Researcher: A phenylalanine near the target's N-terminus lies against side chains from both chains of this antibody Fv. The target is a ferrous iron transporter FeoA-like domain-containing protein from Erysipelotrichaceae.

Target sequence: MPLIFVKPLENCVITKIRGQDKDLKHLRSLGLIERTPVRVLQSCRRNMIIEIRSSRLALDSRLAKRIEVELTD

Starting design: VH: EVQLVQSGAEVKKPGSSVKVSCKASGYTFTDTYIHWVRQAPGQGLEWIGEINPSNGETNYNQKFKDRATLTVDKSTSTAYMELSSLRSEDTAVYYCARVDDEDDDLFGFDIWGQGTLVTVSS VL: DIQMTQSPSSVSASVGDRVTITCKASQGIYIALAWYQQKPGKSPKLLIYAGNNLASGVPSRFSDSGSGTDFTLTISSLQPEDFATYFCQQFYSSTRTFGGGTKVEIK

Backbone model:
Amino acid sequence: MPLIFVKPLENCVITKIRGQDKDLKHLRSLGLIERTPVRVLQSCRRNMIIEIRSSRLALDSRLAKRIEVELTD
Amino acid sequence: EVQLVQSGAEVKKPGSSVKVSCKASGYTFTDTYIHWVRQAPGQGLEWIGEINPSNGETNYNQKFKDRATLTVDKSTSTAYMELSSLRSEDTAVYYCARVDDEDDDLFGFDIWGQGTLVTVSS
Amino acid sequence: DIQMTQSPSSVSASVGDRVTITCKASQGIYIALAWYQQKPGKSPKLLIYAGNNLASGVPSRFSDSGSGTDFTLTISSLQPEDFATYFCQQFYSSTRTFGGGTKVEIK
């Protein structure tokens, strides 16, 4: 499912990134690639804060919509 | 005026293949995924798969993975769906559709082709 | 695969009636659901997606409610042009699946 719909304090893993080449390159440069664990810390309509590799990253809705994830326990 | 225009109706024999085209216009072809969906007469909708026109990456419904092939030609802004080993159960209207990735909130298929009837009969 | 179950399979209603159509997912899909209208011989038309986001040109008499597994499409005051079949579709999974459809017949 798109990451933009994951609730705060949920854990997930990236299964796919989507979009045109410039967006794919940008997401990869941020380390947002397949099999990467992600925790959503905060979510609002246009932004979310995620935890990746023990660091915090702010994503806008355009980027979050391009990241497909699967929930993990 | 965003449009997806499909190739004409086809009549096929069991065991043959069909290739349906879907020509995009009015937007940048490589910006959105193209999805393929079919509808047997009087039946519901069945998702076949998707393709990213920017790099050719595909994702298939497992039911069709061994028989369906999705491709694109970026130079003509055209997507193709090929279905092999046709059976009478494959008689359906085949649609292409897109998701507008430029709209932050849009996740549904906002534009559909007109459909291509494929009839499989002996 | 996530199974989508629609009910009823058909409904007869009069112009001006409130019509409700339900869609149930075999697992939680959050708000990752879209609704389509299809008239005979035509392509499906997107009505609503991701909660109450109306597609361009869709009248405000159409609304969606629900999250998780249970979703409802409501037509608050049925019009003659609303005679059609309605489908739900989940986009939670990369493998998209559709409900079986609900045919709305004008009485």

Modeller: That is target F5, touched by VH F107 and VL I31, A50 and F91. Numbering is sequential along each chain, and residues without a VH or VL label are the target's. All structures and binding changes here are computed, not measured.

Researcher: I'm thinking about VH D104->Q. Is it worth it?

Modeller: Not for binding; no change is expected. This CDR-H3 aspartate only grazes target S61, R62 and K65, and glutamine finds no lasting contact. The starting sequence remains the working design.

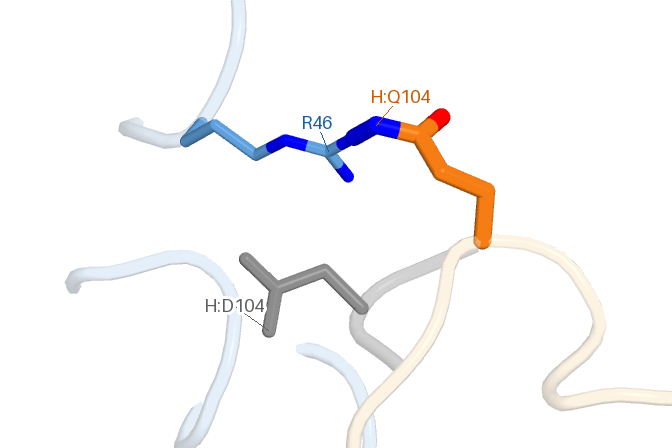
VH D104->Q near target R46, with the old binder overlaid on the new pose, the old side chain gray, the new orange and the target blue. Here and below, any dashes link polar atoms that lie close in one sampled model; the text goes by what most predictions agree on, which may be fewer bonds.

Researcher: Does VH D104->P with VH D105->Y weaken or strengthen the association?

Modeller: It strengthens it greatly in the prediction, and this becomes the working design. Proline rests against target S61. Tyrosine replaces an aspartate with no steady partner, lying against I4 and R45 and hydrogen-bonding to the R45 backbone. A stiffer loop and more buried surface could both contribute.

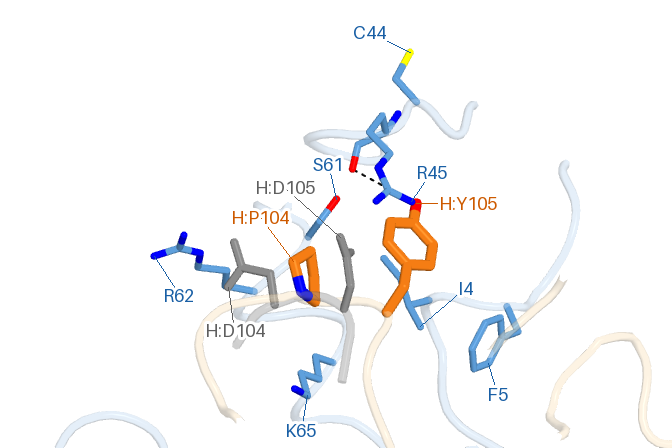
VH D104->P and D105->Y with target I4, F5, R45 and S61.

Researcher: Where does VH Y105->R with VL Y92->T land relative to the working design?

Modeller: On par in predicted binding, so neither is kept. Arginine loses the contacts with target R45 but touches I4 and F5, perhaps through its long aliphatic stem. Threonine, in CDR-L3, still meets M1 and adds a hydrogen bond between their backbones. Opposing effects could be cancelling.

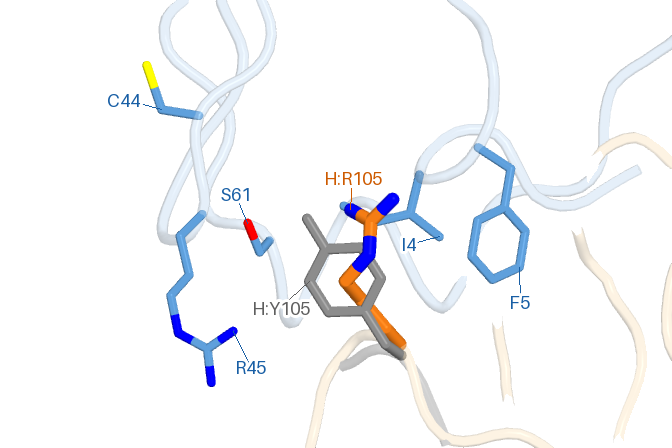
VH Y105->R with target I4, F5 and R45.

Researcher: If VH F107->M and VL I31->L were the only differences, would binding stay the same?

Modeller: No, it is predicted to decrease. The CDR-H3 phenylalanine spans target P2, I4, F5 and K65, whereas methionine reaches only P2 and K65. VH Y105 also loses its hydrogen bond to R45. Leucine preserves the CDR-L1 contact with F5, so the missing ring is the likelier cause.

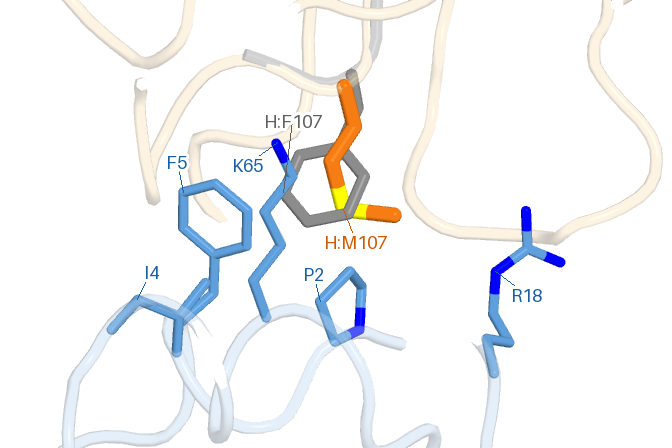
VH F107->M with target P2, I4, F5 and K65.

Researcher: Is VH D100->P worth making?

Modeller: Not for binding, which is modelled as unchanged, so aspartate stays. Both residues hydrogen-bond to target K65 through the CDR-H3 backbone, which may explain why the side chain matters little.

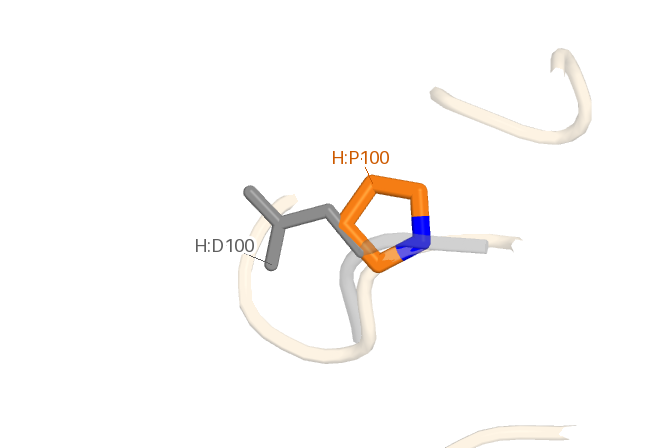
VH D100->P, with no target residue close enough to draw.

Researcher: Do VH N52->T and VL Y92->W together loosen or tighten the complex?

Modeller: They are predicted to tighten it, and both join the working design. In CDR-H2, threonine gives up a hydrogen bond to the target G19 backbone and only brushes G19 and Q20. Tryptophan covers M1, as tyrosine does. The pose shifts: VH Y33 moves from R18 to lie against G19, trading its G19 hydrogen bond for one to R66, and VH S54 hydrogen-bonds to Q20. The gain may come from this rearrangement.

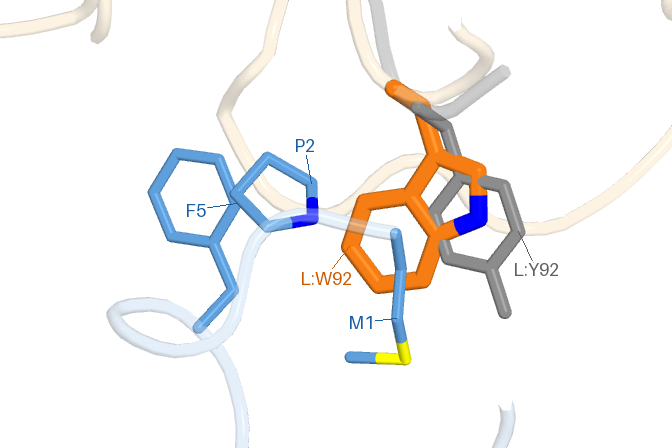
VL Y92->W with target M1, P2 and F5.

Researcher: Where does a variant with VH T58->R and VH D101->P rank?

Modeller: Far below the working design in predicted binding. Neither residue at VH 58 engages the target. VH D101, though close to the acidic D23, makes a salt bridge with R66 and a backbone hydrogen bond to K65. Proline loses both and the pose shifts, so I suspect that substitution most.

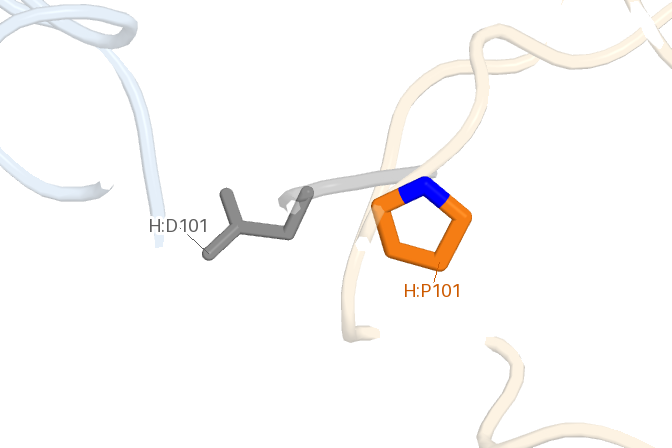
VH D101->P, with the old binder overlaid on the new pose and no target residue near enough to draw.

Researcher: With VH D101->N as the only difference, would binding hold steady?

Modeller: No, it is expected to drop sharply. Asparagine is similar in size but neutral; it loses the bridge to target R66 and scarcely reaches K65. The pose shifts, and new salt bridges from VH E102 to R62 and VH D103 to R45 do not compensate. Negative charge at this particular position appears important.

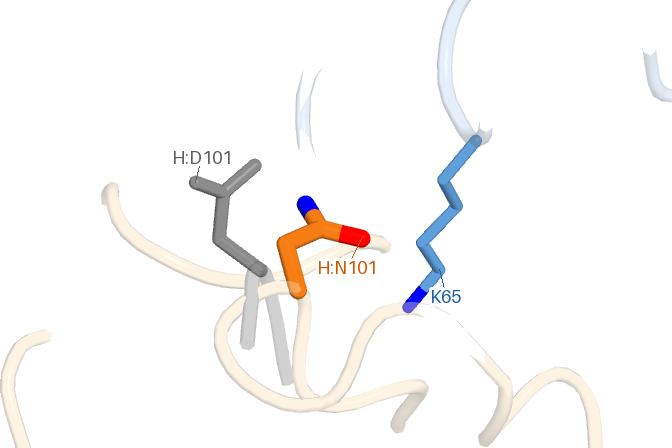
VH D101->N near target K65, with the old binder overlaid on the new pose.

Researcher: Would VH N55->V plus VH Y105->I be worthwhile?

Modeller: Probably not; binding is predicted to fall steeply. Valine still touches target D21 but cannot supply asparagine's hydrogen bond. In this pose the tyrosine contacts I4, F5 and R46, hydrogen-bonding to R46, while the shorter isoleucine retains only F5. Either loss could matter.

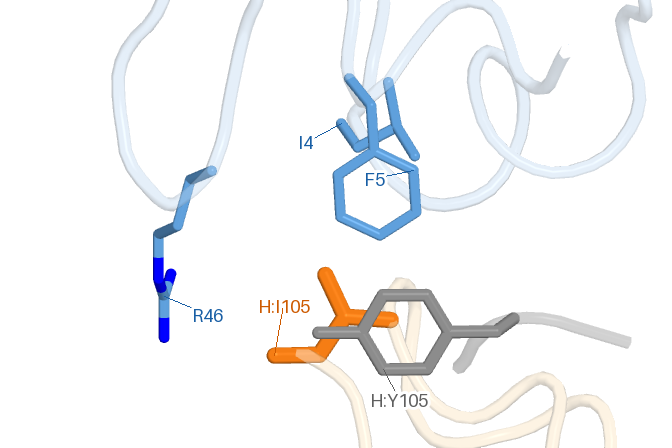
VH Y105->I with target I4, F5 and R46.

Researcher: Does VH D101->H with VL W92->I strengthen or weaken the association?

Modeller: It weakens it, by the prediction. Histidine lies against target R66 without the salt bridge or the backbone hydrogen bond to K65, and the pose moves. Isoleucine keeps M1 and adds F5. Losing the acid again seems the likelier explanation.

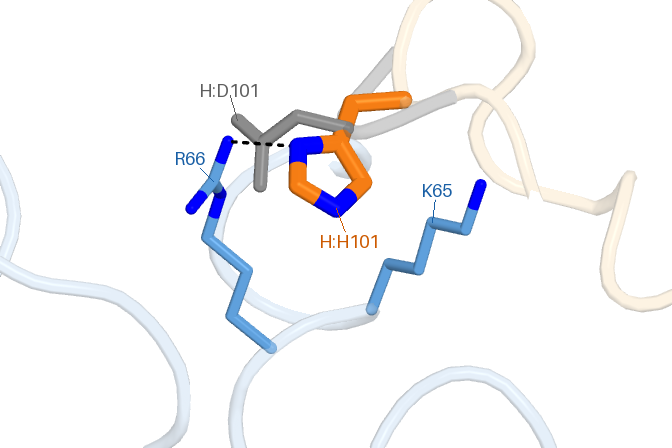
VH D101->H near target K65 and R66, with the old binder overlaid on the new pose.

Researcher: Where does VL Y30->R stand against the working design?

Modeller: Above it in predicted binding, so it is carried forward. The CDR-L1 tyrosine simply leans on target F5. With a shift in pose, arginine hydrogen-bonds to the F5 backbone, lies along K7 and forms a salt bridge with E10. Those gains apparently outweigh the nearby positive charge of K7.

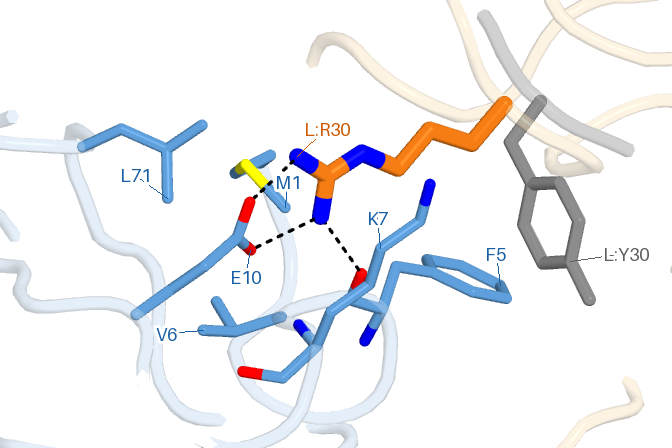
VL Y30->R with target F5, K7 and E10.

Researcher: If VH E57->D were the only change, would binding remain the same?

Modeller: Yes, about the same is expected, and glutamate stays. It pairs with target K16 and R18 from CDR-H2, while the shorter aspartate reaches only R18. The K16 bridge seems dispensable.

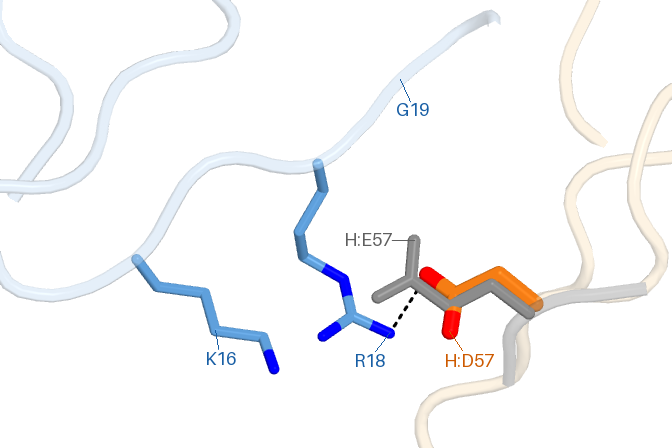
VH E57->D with target K16, R18 and G19.

Researcher: I'm considering VH P104->V with VH Y105->I. Worth it?

Modeller: Probably not; a large loss of binding is predicted. Valine touches target S61 and R62 as proline does, but isoleucine gives up I4 and R45, keeping only F5. R45 also loses its salt bridge with VH D103 and its hydrogen bond with VL N53. Both variants with this isoleucine fare badly, although neither isolates it.

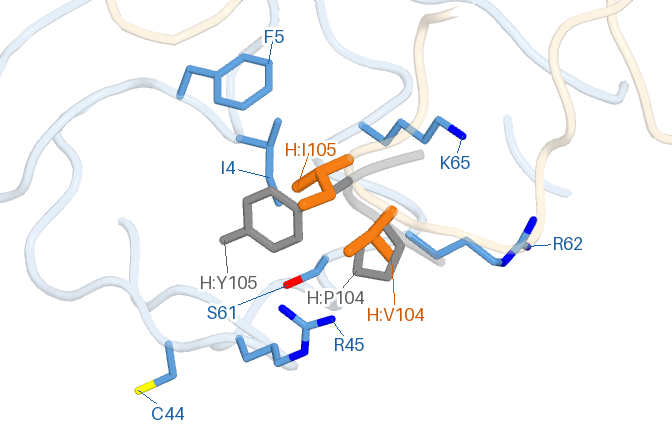
VH P104->V and Y105->I with target I4, F5, R45, S61 and R62.

Researcher: Does the reversion VL W92->Y weaken or strengthen binding?

Modeller: Neither, as modelled, so tryptophan remains. Either ring covers target M1. This hints that VH N52->T matters more in the earlier pair, though the background now differs.

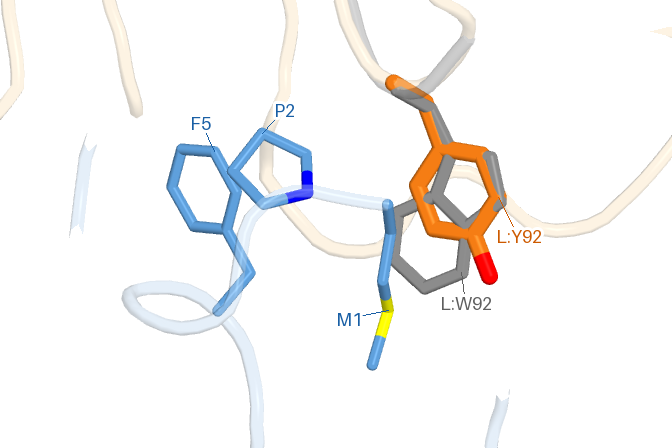
VL W92->Y with target M1, P2 and F5.

Researcher: Where does VH P104->D land?

Modeller: Below the working design in predicted binding. Aspartate still meets target S61 and R62, so those contacts don't explain it. VH D103 loses its salt bridge with R45, while VH D101 gains one with R62. Proline contributes in its own right, plausibly by shaping the loop.

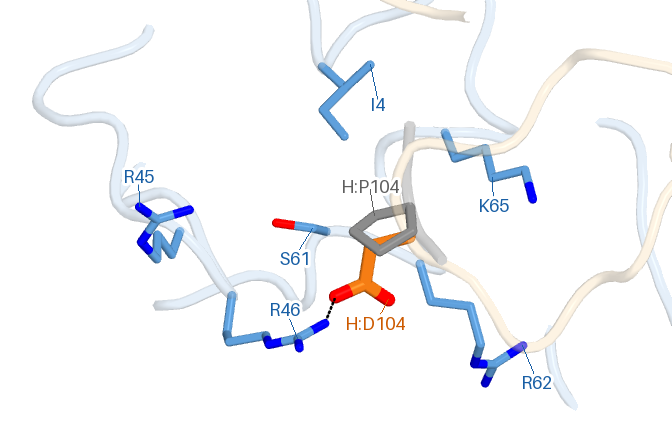
VH P104->D with target R45, S61 and R62.

Researcher: If only VH Y33->H and VH P104->W differed, would binding be unchanged?

Modeller: No, it is predicted to decrease greatly. In CDR-H1, histidine loses tyrosine's contact with target G19 and its hydrogen bonds to Q20, bonding instead to R66 and the R18 backbone. Tryptophan keeps S61 and R62 and adds R45 and R46, yet VH D103 loses its R45 bridge and VH Y105 leaves F5. Either substitution could be responsible.

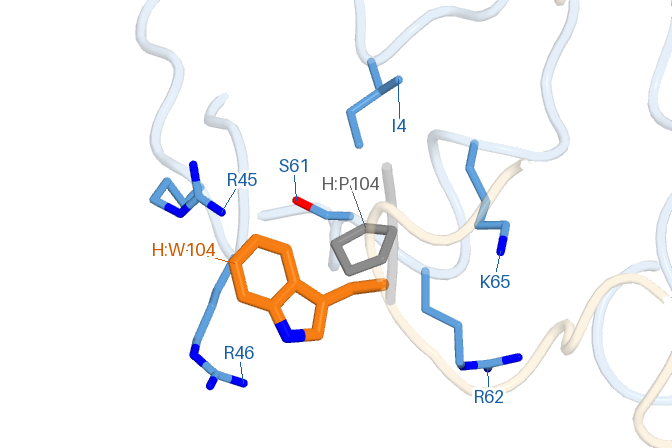
VH P104->W with target R45, R46, S61 and R62.

Researcher: Which design comes out best overall?

Modeller: The one carrying VH N52->T, D104->P and D105->Y with VL Y30->R and Y92->W, which is predicted to bind far better than the start.

Its sequence is: VH: EVQLVQSGAEVKKPGSSVKVSCKASGYTFTDTYIHWVRQAPGQGLEWIGEITPSNGETNYNQKFKDRATLTVDKSTSTAYMELSSLRSEDTAVYYCARVDDEDPYLFGFDIWGQGTLVTVSS VL: DIQMTQSPSSVSASVGDRVTITCKASQGIRIALAWYQQKPGKSPKLLIYAGNNLASGVPSRFSDSGSGTDFTLTISSLQPEDFATYFCQQFWSSTRTFGGGTKVEIK

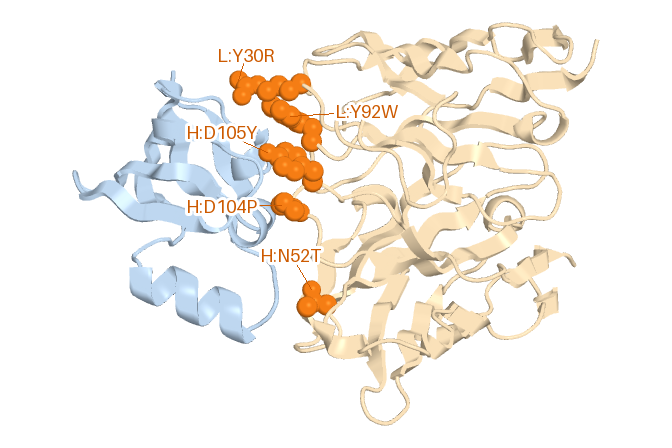
The final complex, with the target pale blue, the binder pale orange and side chains that differ from the start as orange spheres.

Researcher: So what does this target want from a binder?

Modeller: The predictions favor aromatic cover for the hydrophobic patch at target P2, I4 and F5, supplied by VH F107 and Y105, with VL I31, A32 and F91 also surrounding F5. Single substitutions give the clearest support to aspartate at VH 101, facing K65 and R66; proline at VH 104, beside S61 and R62; and arginine at VL 30, reaching E10. Paired substitutions suggest keeping VH Y33 and N55 to hydrogen-bond with the stretch from G19 to D21.

There is some latitude at VH 57, VH 100 and VL 92. The predictions argue against removing the charge at VH 101 or the proline at VH 104 and, less certainly, against isoleucine at VH 105 or methionine at VH 107, both of which cover less of the patch.